# Nanobody design against a Methanoregula ferredoxin

Target, ferredoxin from Methanoregula sp.: MKVTIDRMQCVSCGSCWDTCPILFVQNAEDSFSEIVPEYQEKGDPATSIILPDTIDCARDAADLCPAAIITIVE

Starting nanobody, numbered sequentially along the chain: QVQLQESGGGLVQAGGSLRLSCAASGRIYSIYNMGWYRQAPGKEREFVATIRDDGTTNYADSVKGRFTISRDNAKNTVYLQMNSLKPEDTAVYYCAAVLEEPVTSPRHKRRLSVYWGQGTQVTVSS

Predicted complex (target, then binder):
Amino acid sequence: MKVTIDRMQCVSCGSCWDTCPILFVQNAEDSFSEIVPEYQEKGDPATSIILPDTIDCARDAADLCPAAIITIVE
Amino acid sequence: QVQLQESGGGLVQAGGSLRLSCAASGRIYSIYNMGWYRQAPGKEREFVATIRDDGTTNYADSVKGRFTISRDNAKNTVYLQMNSLKPEDTAVYYCAAVLEEPVTSPRHKRRLSVYWGQGTQVTVSS
Repeated sequence: MKVTIDRMQCVSCGSCWDTCPILFVQNAEDSFSEIVPEYQEKGDPATSIILPDTIDCARDAADLCPAAIITIVE
Repeated sequence: QVQLQESGGGLVQAGGSLRLSCAASGRIYSIYNMGWYRQAPGKEREFVATIRDDGTTNYADSVKGRFTISRDNAKNTVYLQMNSLKPEDTAVYYCAAVLEEPVTSPRHKRRLSVYWGQGTQVTVSS
């Protein structure tokens, strides 16, 4: 499973990093949601590597996002 | 069915203060958070501050120590006290509310919706 964020559409509501803090963090410079550095693909804050199956909270975060900017790629 | 109304914007000299207000009205089940965002002409919208229902606050680094967000839960109203204003704070300030919607289906997933105000202009002259 891979996760992507359309970060420029983020409303910084906090639901993703409340729901799935292992994967999402608020970027200190722009306040948008980003993939935590450990899981970023090539340092891209908007794109994850292929995630371990134990990070299943990513689906809940995507479902809950009020801006619908988090995409799960199987 | 949810409306947000901002007030308190205006023209102020650098170093001055303004207090913005935003009142939410309509069918409100539960509020996840409320906050302030701003957009200068030709720039992307920028996060300013949020306050959660439990009072937890979050601020952009550019406003920490100068701006204070607060909330009157009885009135579904959020405030932004802006002190030590700078010309770079000039923008249209938007209120936003993230509401949790009631669960009405047997396959119950939580839902959040974003509602935006119309914006209020803040202009800081040097």

All structures and outcomes here are computed predictions, not laboratory measurements.

## The CDR3 loop

Trial 1 installs Leu112 to Tyr in the binder, which is predicted to make it far inferior to the starting design. Leu112 rests against the target's Leu64 and Pro66, a nonpolar surface suited to an aliphatic side chain. With tyrosine, the complex cannot be modelled reliably, so a poor fit of the larger, more polar ring is only a possibility. The starting design remains the current lead.

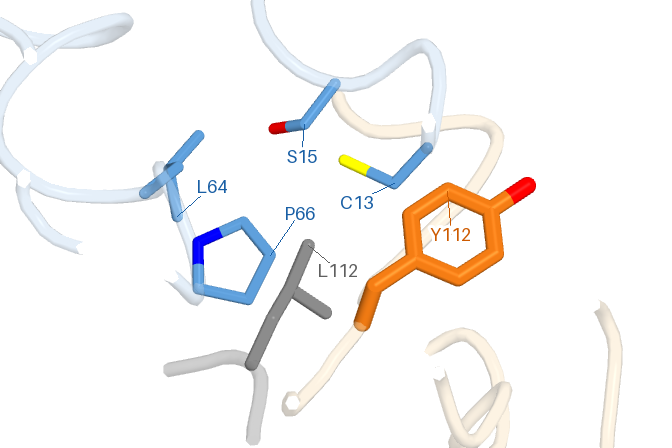
Leu112 to Tyr near target Cys13, Ser15, Leu64 and Pro66, with the old side chain in gray, the new one in orange and target residues in blue. Only one of the repeated predictions is pictured each time, with dashes for its possible hydrogen bonds; some don't hold up in repeat predictions, and the text doesn't count them.

In trial 2, the Thr104 to Tyr variant is expected to bind about as well as the current lead. Neither side chain makes lasting contact with the target, which may be why this part of CDR3 accepts a ring. The mutation is not kept.

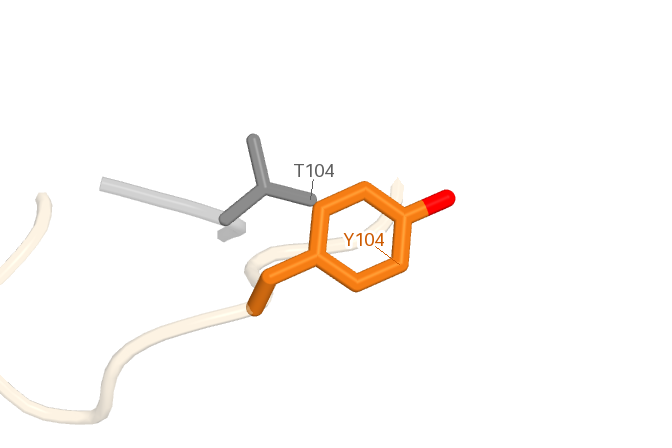
Thr104 to Tyr, with no target residue near enough to be drawn.

## CDR1 and CDR2 around target Cys13

Tyr32 to Arg, in trial 3, is predicted to reduce affinity compared with the current lead. Tyr32 in CDR1 lies against target Ser15 and hydrogen bonds to target Asp18. Arginine instead forms a salt bridge with Asp18 and a hydrogen bond to the target's Cys13 backbone.

Packing shifts elsewhere, and the binder's Asn33 and Asn58 lose their hydrogen bonds to target Cys13 and Gln26, respectively. These losses may outweigh the new charge pair, and tyrosine stays.

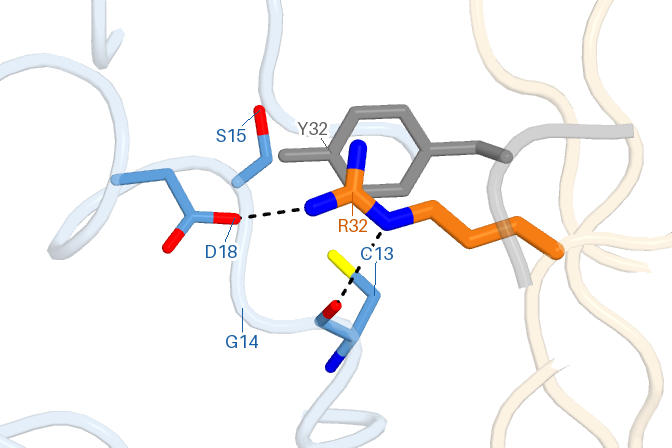
Tyr32 to Arg near target Cys13, Gly14, Ser15 and Asp18.

In trial 4, the predicted effect of Asn33 to Gln is stronger binding. Asn33 hydrogen bonds to the backbone of target Cys13. Glutamine, one methylene longer, bonds to the backbone of target Val11 while lying against Cys13, so its reach plausibly lets it combine polar and nonpolar contact.

The binder's Tyr32 and Arg52 give up their bonds to target Asp18 and engage Cys13, while its Phe47 gains contact with target Phe32. This variant becomes the current lead.

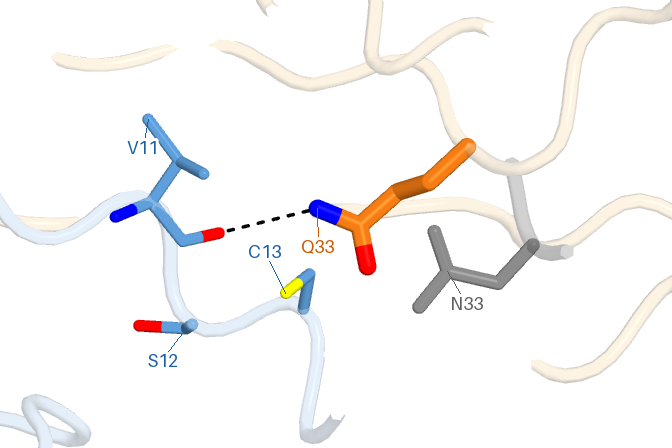
Asn33 to Gln near target Val11, Ser12 and Cys13.

For trial 5, Arg52 to Phe, the computed affinity is an improvement over the current lead. Arg52 in CDR2 now hydrogen bonds to the backbone of target Cys13, and phenylalanine replaces that bond with packing against the same residue. The binder's Tyr32 loses most of its own Cys13 contact. With the Asp18 salt bridge already gone, a nonpolar group may be easier than a charge to hold against this loop. Phe52 is carried forward with Gln33.

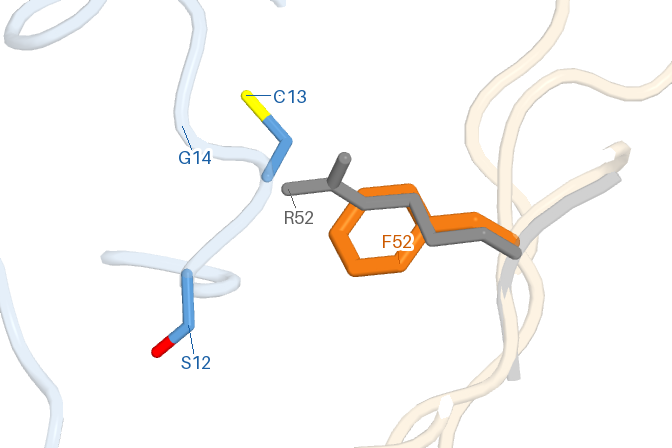
Arg52 to Phe near target Ser12, Cys13 and Gly14.

## The Cys13 loop and the Leu64–Pro66 surface of the target

Once Phe52 to Trp and Leu112 to Met are both in the sequence, in trial 6, predicted affinity is far lower. In the current lead, Phe52 meets target Cys13 and Leu112 covers target Leu64 and Pro66. Both replacements are hydrophobic, but tryptophan is bulkier and methionine is unbranched and more flexible. The variant has no dependable bound structure, and neither mutation can be blamed alone. Both are dropped.

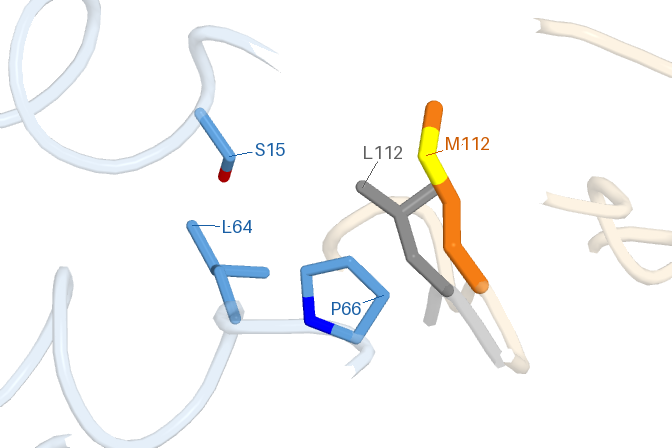
Leu112 to Met near target Ser15, Leu64 and Pro66.

With Arg111 to Met installed in trial 7, the nanobody is predicted to be a much poorer binder. Arg111 in CDR3 only grazes target Leu64, and methionine makes no consistent contact. The binder's Leu112 loses Leu64, although its His108 picks up that residue and its Val114 gains target Val11. Arg111 may help position the loop, but its direct contacts do not explain so large a decline. Arginine is retained.

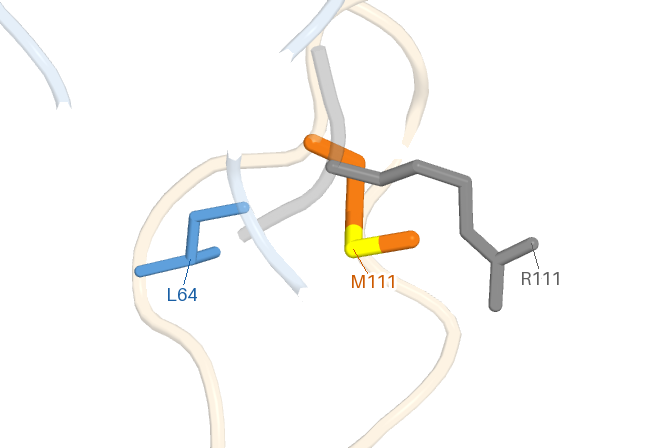
Arg111 to Met near target Leu64.

Versus the current lead, the Phe52 to Tyr variant of trial 8 is modelled as the far weaker binder. The ring still lies against target Cys13 and now also hydrogen bonds to the backbone of target Ser12 and Cys13. The binder's Lys109 gains a salt bridge to target Asp63. These gains leave the result unexplained, though removing water from the hydroxyl may cost more than its bonds return. Phe52 stays.

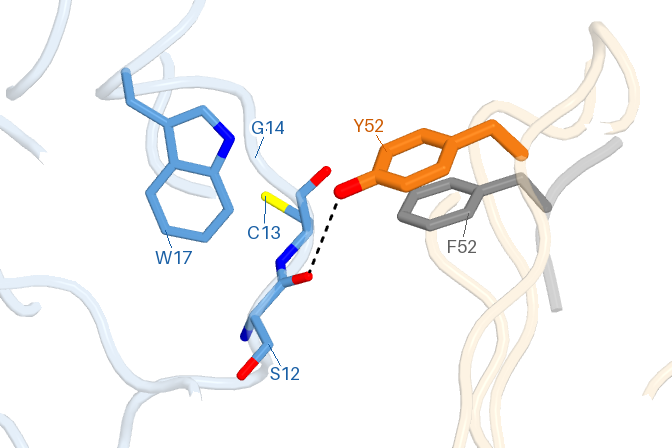
Phe52 to Tyr near target Ser12, Cys13, Gly14 and Trp17.

Leu112 to Phe, in trial 9, is predicted to reduce affinity sharply compared with the current lead. Leucine spans target Leu64 and Pro66, whereas the phenylalanine variant cannot be placed on the target with confidence. Since tyrosine also fares badly, the ring's size or shape is a likelier obstacle than a hydroxyl. The mutation is discarded.

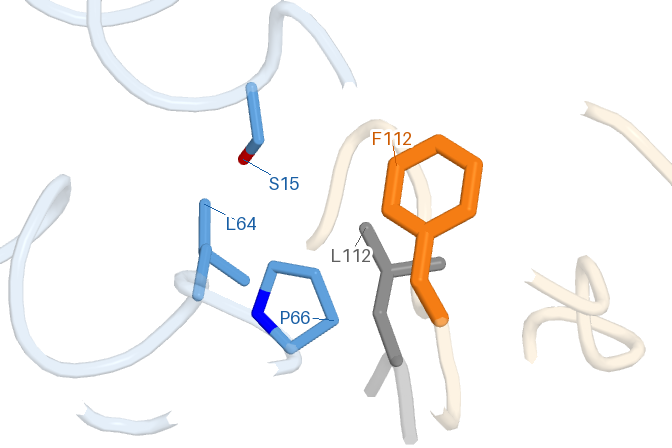
Leu112 to Phe near target Ser15, Leu64 and Pro66.

In trial 10, the expected effect of Leu112 to Phe together with Ser113 to Tyr is much weaker binding. Here Phe112 contacts target Leu64 and Pro66 as leucine does, and binder residue 113 only brushes Pro66 before and after. The binder's Val114 adds a hydrogen bond from its backbone to that of Pro66. The contacts do not account for the decline, though it matches that of Phe112 alone. Neither mutation is kept.

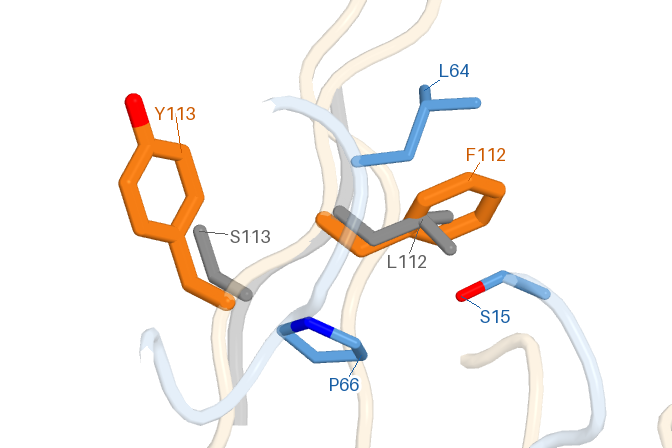
Leu112 to Phe and Ser113 to Tyr near target Ser15, Leu64 and Pro66.

For trial 11, Tyr32 to Ile with Leu112 to Phe, the computed affinity is a steep decline from the current lead. Before the change, Tyr32 lightly touches target Cys13 and Asp18, and Leu112 sits on target Leu64 and Pro66. Afterward, the binding arrangement is too uncertain to read. Because Phe112 is strongly unfavorable by itself, the trial says little about Ile32. The current lead is unchanged.

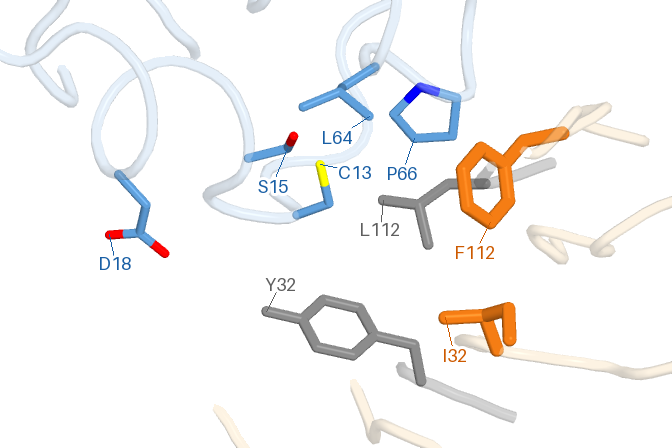
Tyr32 to Ile and Leu112 to Phe near target Cys13, Ser15, Asp18, Leu64 and Pro66.

Once Phe52 to Val is in the sequence, in trial 12, predicted affinity is about the same. The smaller valine gives up the ring's contact with target Cys13 and finds no regular partner, so that packing appears dispensable. The earlier gain at this position may therefore owe more to removing arginine than to adding a ring. Phe52 remains in the current lead.

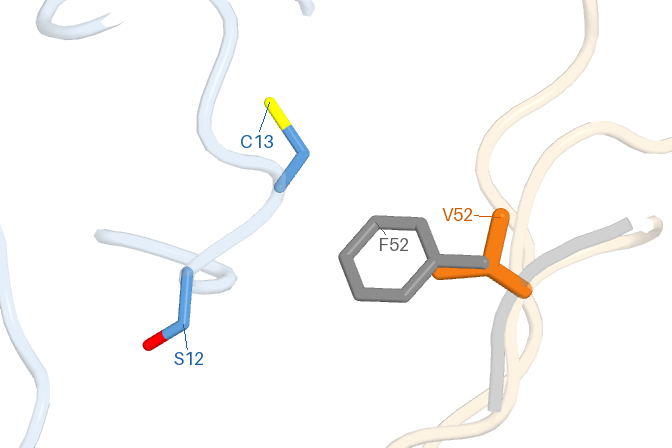
Phe52 to Val near target Ser12 and Cys13.

With Leu112 to Ile installed in trial 13, the binder is predicted to be far inferior. Leucine's fit against target Leu64 and Pro66 gives way to a complex that cannot be modelled with confidence. Isoleucine has the same size and similar hydrophobicity but branches nearer the backbone, which suggests that this position depends on exact shape. Leucine is retained.

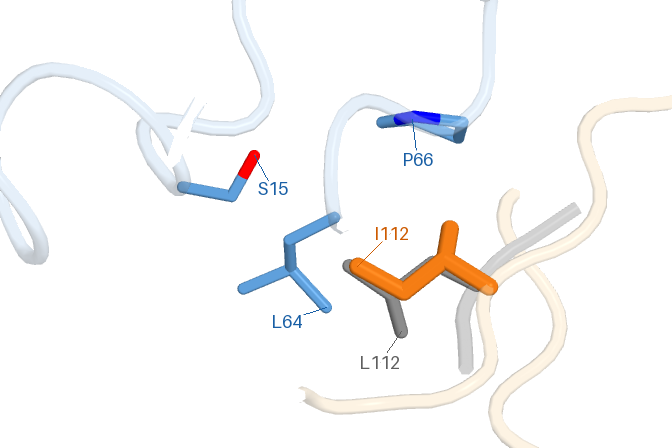
Leu112 to Ile, with the variant laid onto the earlier design's pose, near target Ser15, Leu64 and Pro66.

## Binder positions around target Val11 and Cys13

Versus the current lead, the Thr50 to His variant of trial 14 is expected to be much the weaker binder. Thr50 makes only marginal contact with target Val11, while histidine presses against target Ser12. Despite new contacts from the binder's Val98 and Arg111, its Gln33, Phe47 and Leu112 lose their packing with target Cys13, Ser12 and Leu64, respectively. The larger side chain may shift how the whole binder sits, and it is not adopted.

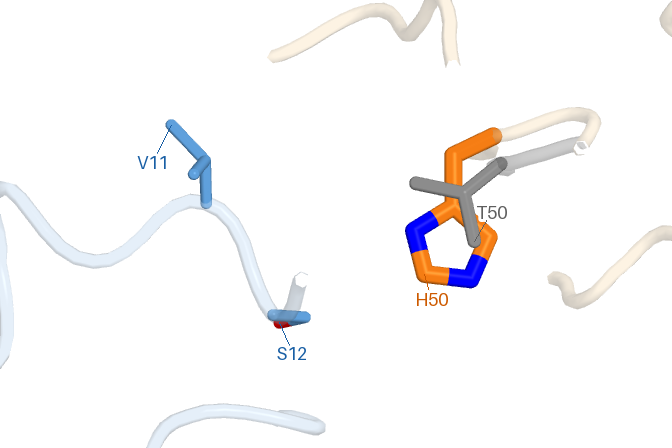
Thr50 to His near target Val11 and Ser12.

Val114 to Ser, in trial 15, is predicted to reduce affinity greatly compared with the current lead. Val114 in CDR3 nestles against target Pro66 and Ala67, both nonpolar. A small polar serine would plausibly cover them poorly, although the variant yields no trustworthy structure to confirm this. Valine stays.

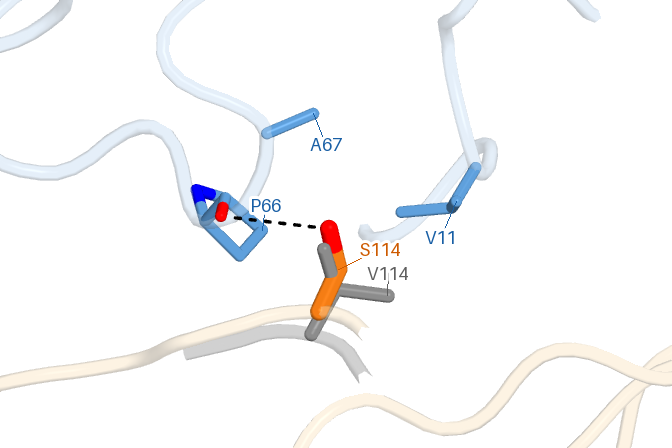
Val114 to Ser near target Val11, Pro66 and Ala67.

In trial 16, the predicted effect of Tyr32 to Phe together with Thr56 to Ser is stronger binding. Tyr32 skims target Cys13 and Asp18, and phenylalanine, lacking the hydroxyl, keeps only the light Cys13 contact. Residue 56 in CDR2 has no persistent target contact in either form. Farther away, the binder's Lys109 gains a salt bridge to target Asp60. The local contacts do not explain the improvement, and neither mutation can be credited alone. Both are kept.

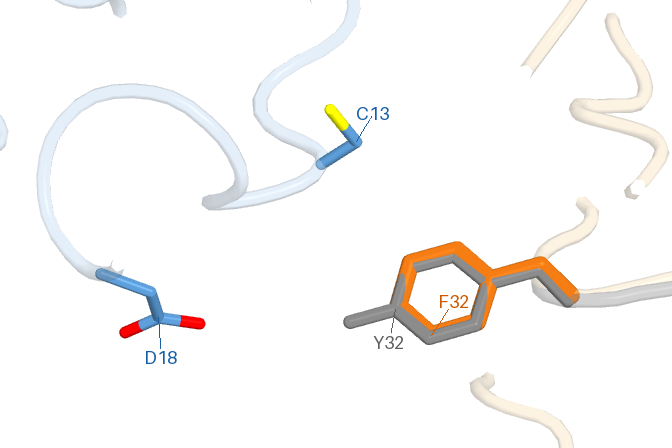
Tyr32 to Phe near target Cys13 and Asp18.

## The whole interface

The best design carries Tyr32 to Phe, Asn33 to Gln, Arg52 to Phe and Thr56 to Ser. It is predicted to bind far better than the starting nanobody, and its interface is modelled with confidence.

Final sequence: QVQLQESGGGLVQAGGSLRLSCAASGRIYSIFQMGWYRQAPGKEREFVATIFDDGSTNYADSVKGRFTISRDNAKNTVYLQMNSLKPEDTAVYYCAAVLEEPVTSPRHKRRLSVYWGQGTQVTVSS

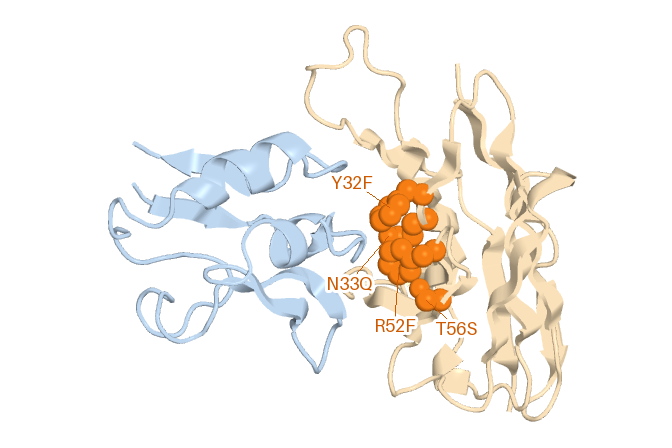
The final complex, with the target in pale blue, the binder in pale orange and the side chains that differ from the start as orange spheres.

The predictions favor a binder that covers two target patches with closely fitting, mostly nonpolar side chains. At the target's Val11–Cys13 loop, they prefer glutamine to asparagine at binder position 33, where it joins framework Tyr37 in hydrogen bonding to the Val11 backbone. Position 52 does best with nonpolar phenylalanine or valine, and position 50 favors threonine over histidine. Phe32 is supported only in combination with Ser56. The binder's framework, untested by mutation, also sets Trp116 against target Val11, Phe47 against target Ser12, Ser31 and Phe32, and Glu44 and Arg45 against target Met8 and Gln9.

At the target's Leu64, Pro66 and Ala67, the predictions favor keeping the binder's aliphatic Leu112 and Val114, along with Arg111 despite its slight contact. Binder Val98 and Arg110 add packing there, and Lys109 pairs with target Asp60 and Asp63.

The changes to avoid in the binder are aromatic rings or isoleucine at 112, serine at 114, methionine at 111, histidine at 50, arginine at 32, and arginine or tyrosine at 52. An added hydrogen bond or salt bridge does not by itself signal higher predicted affinity for this target, and side-chain shape appears to matter at least as much.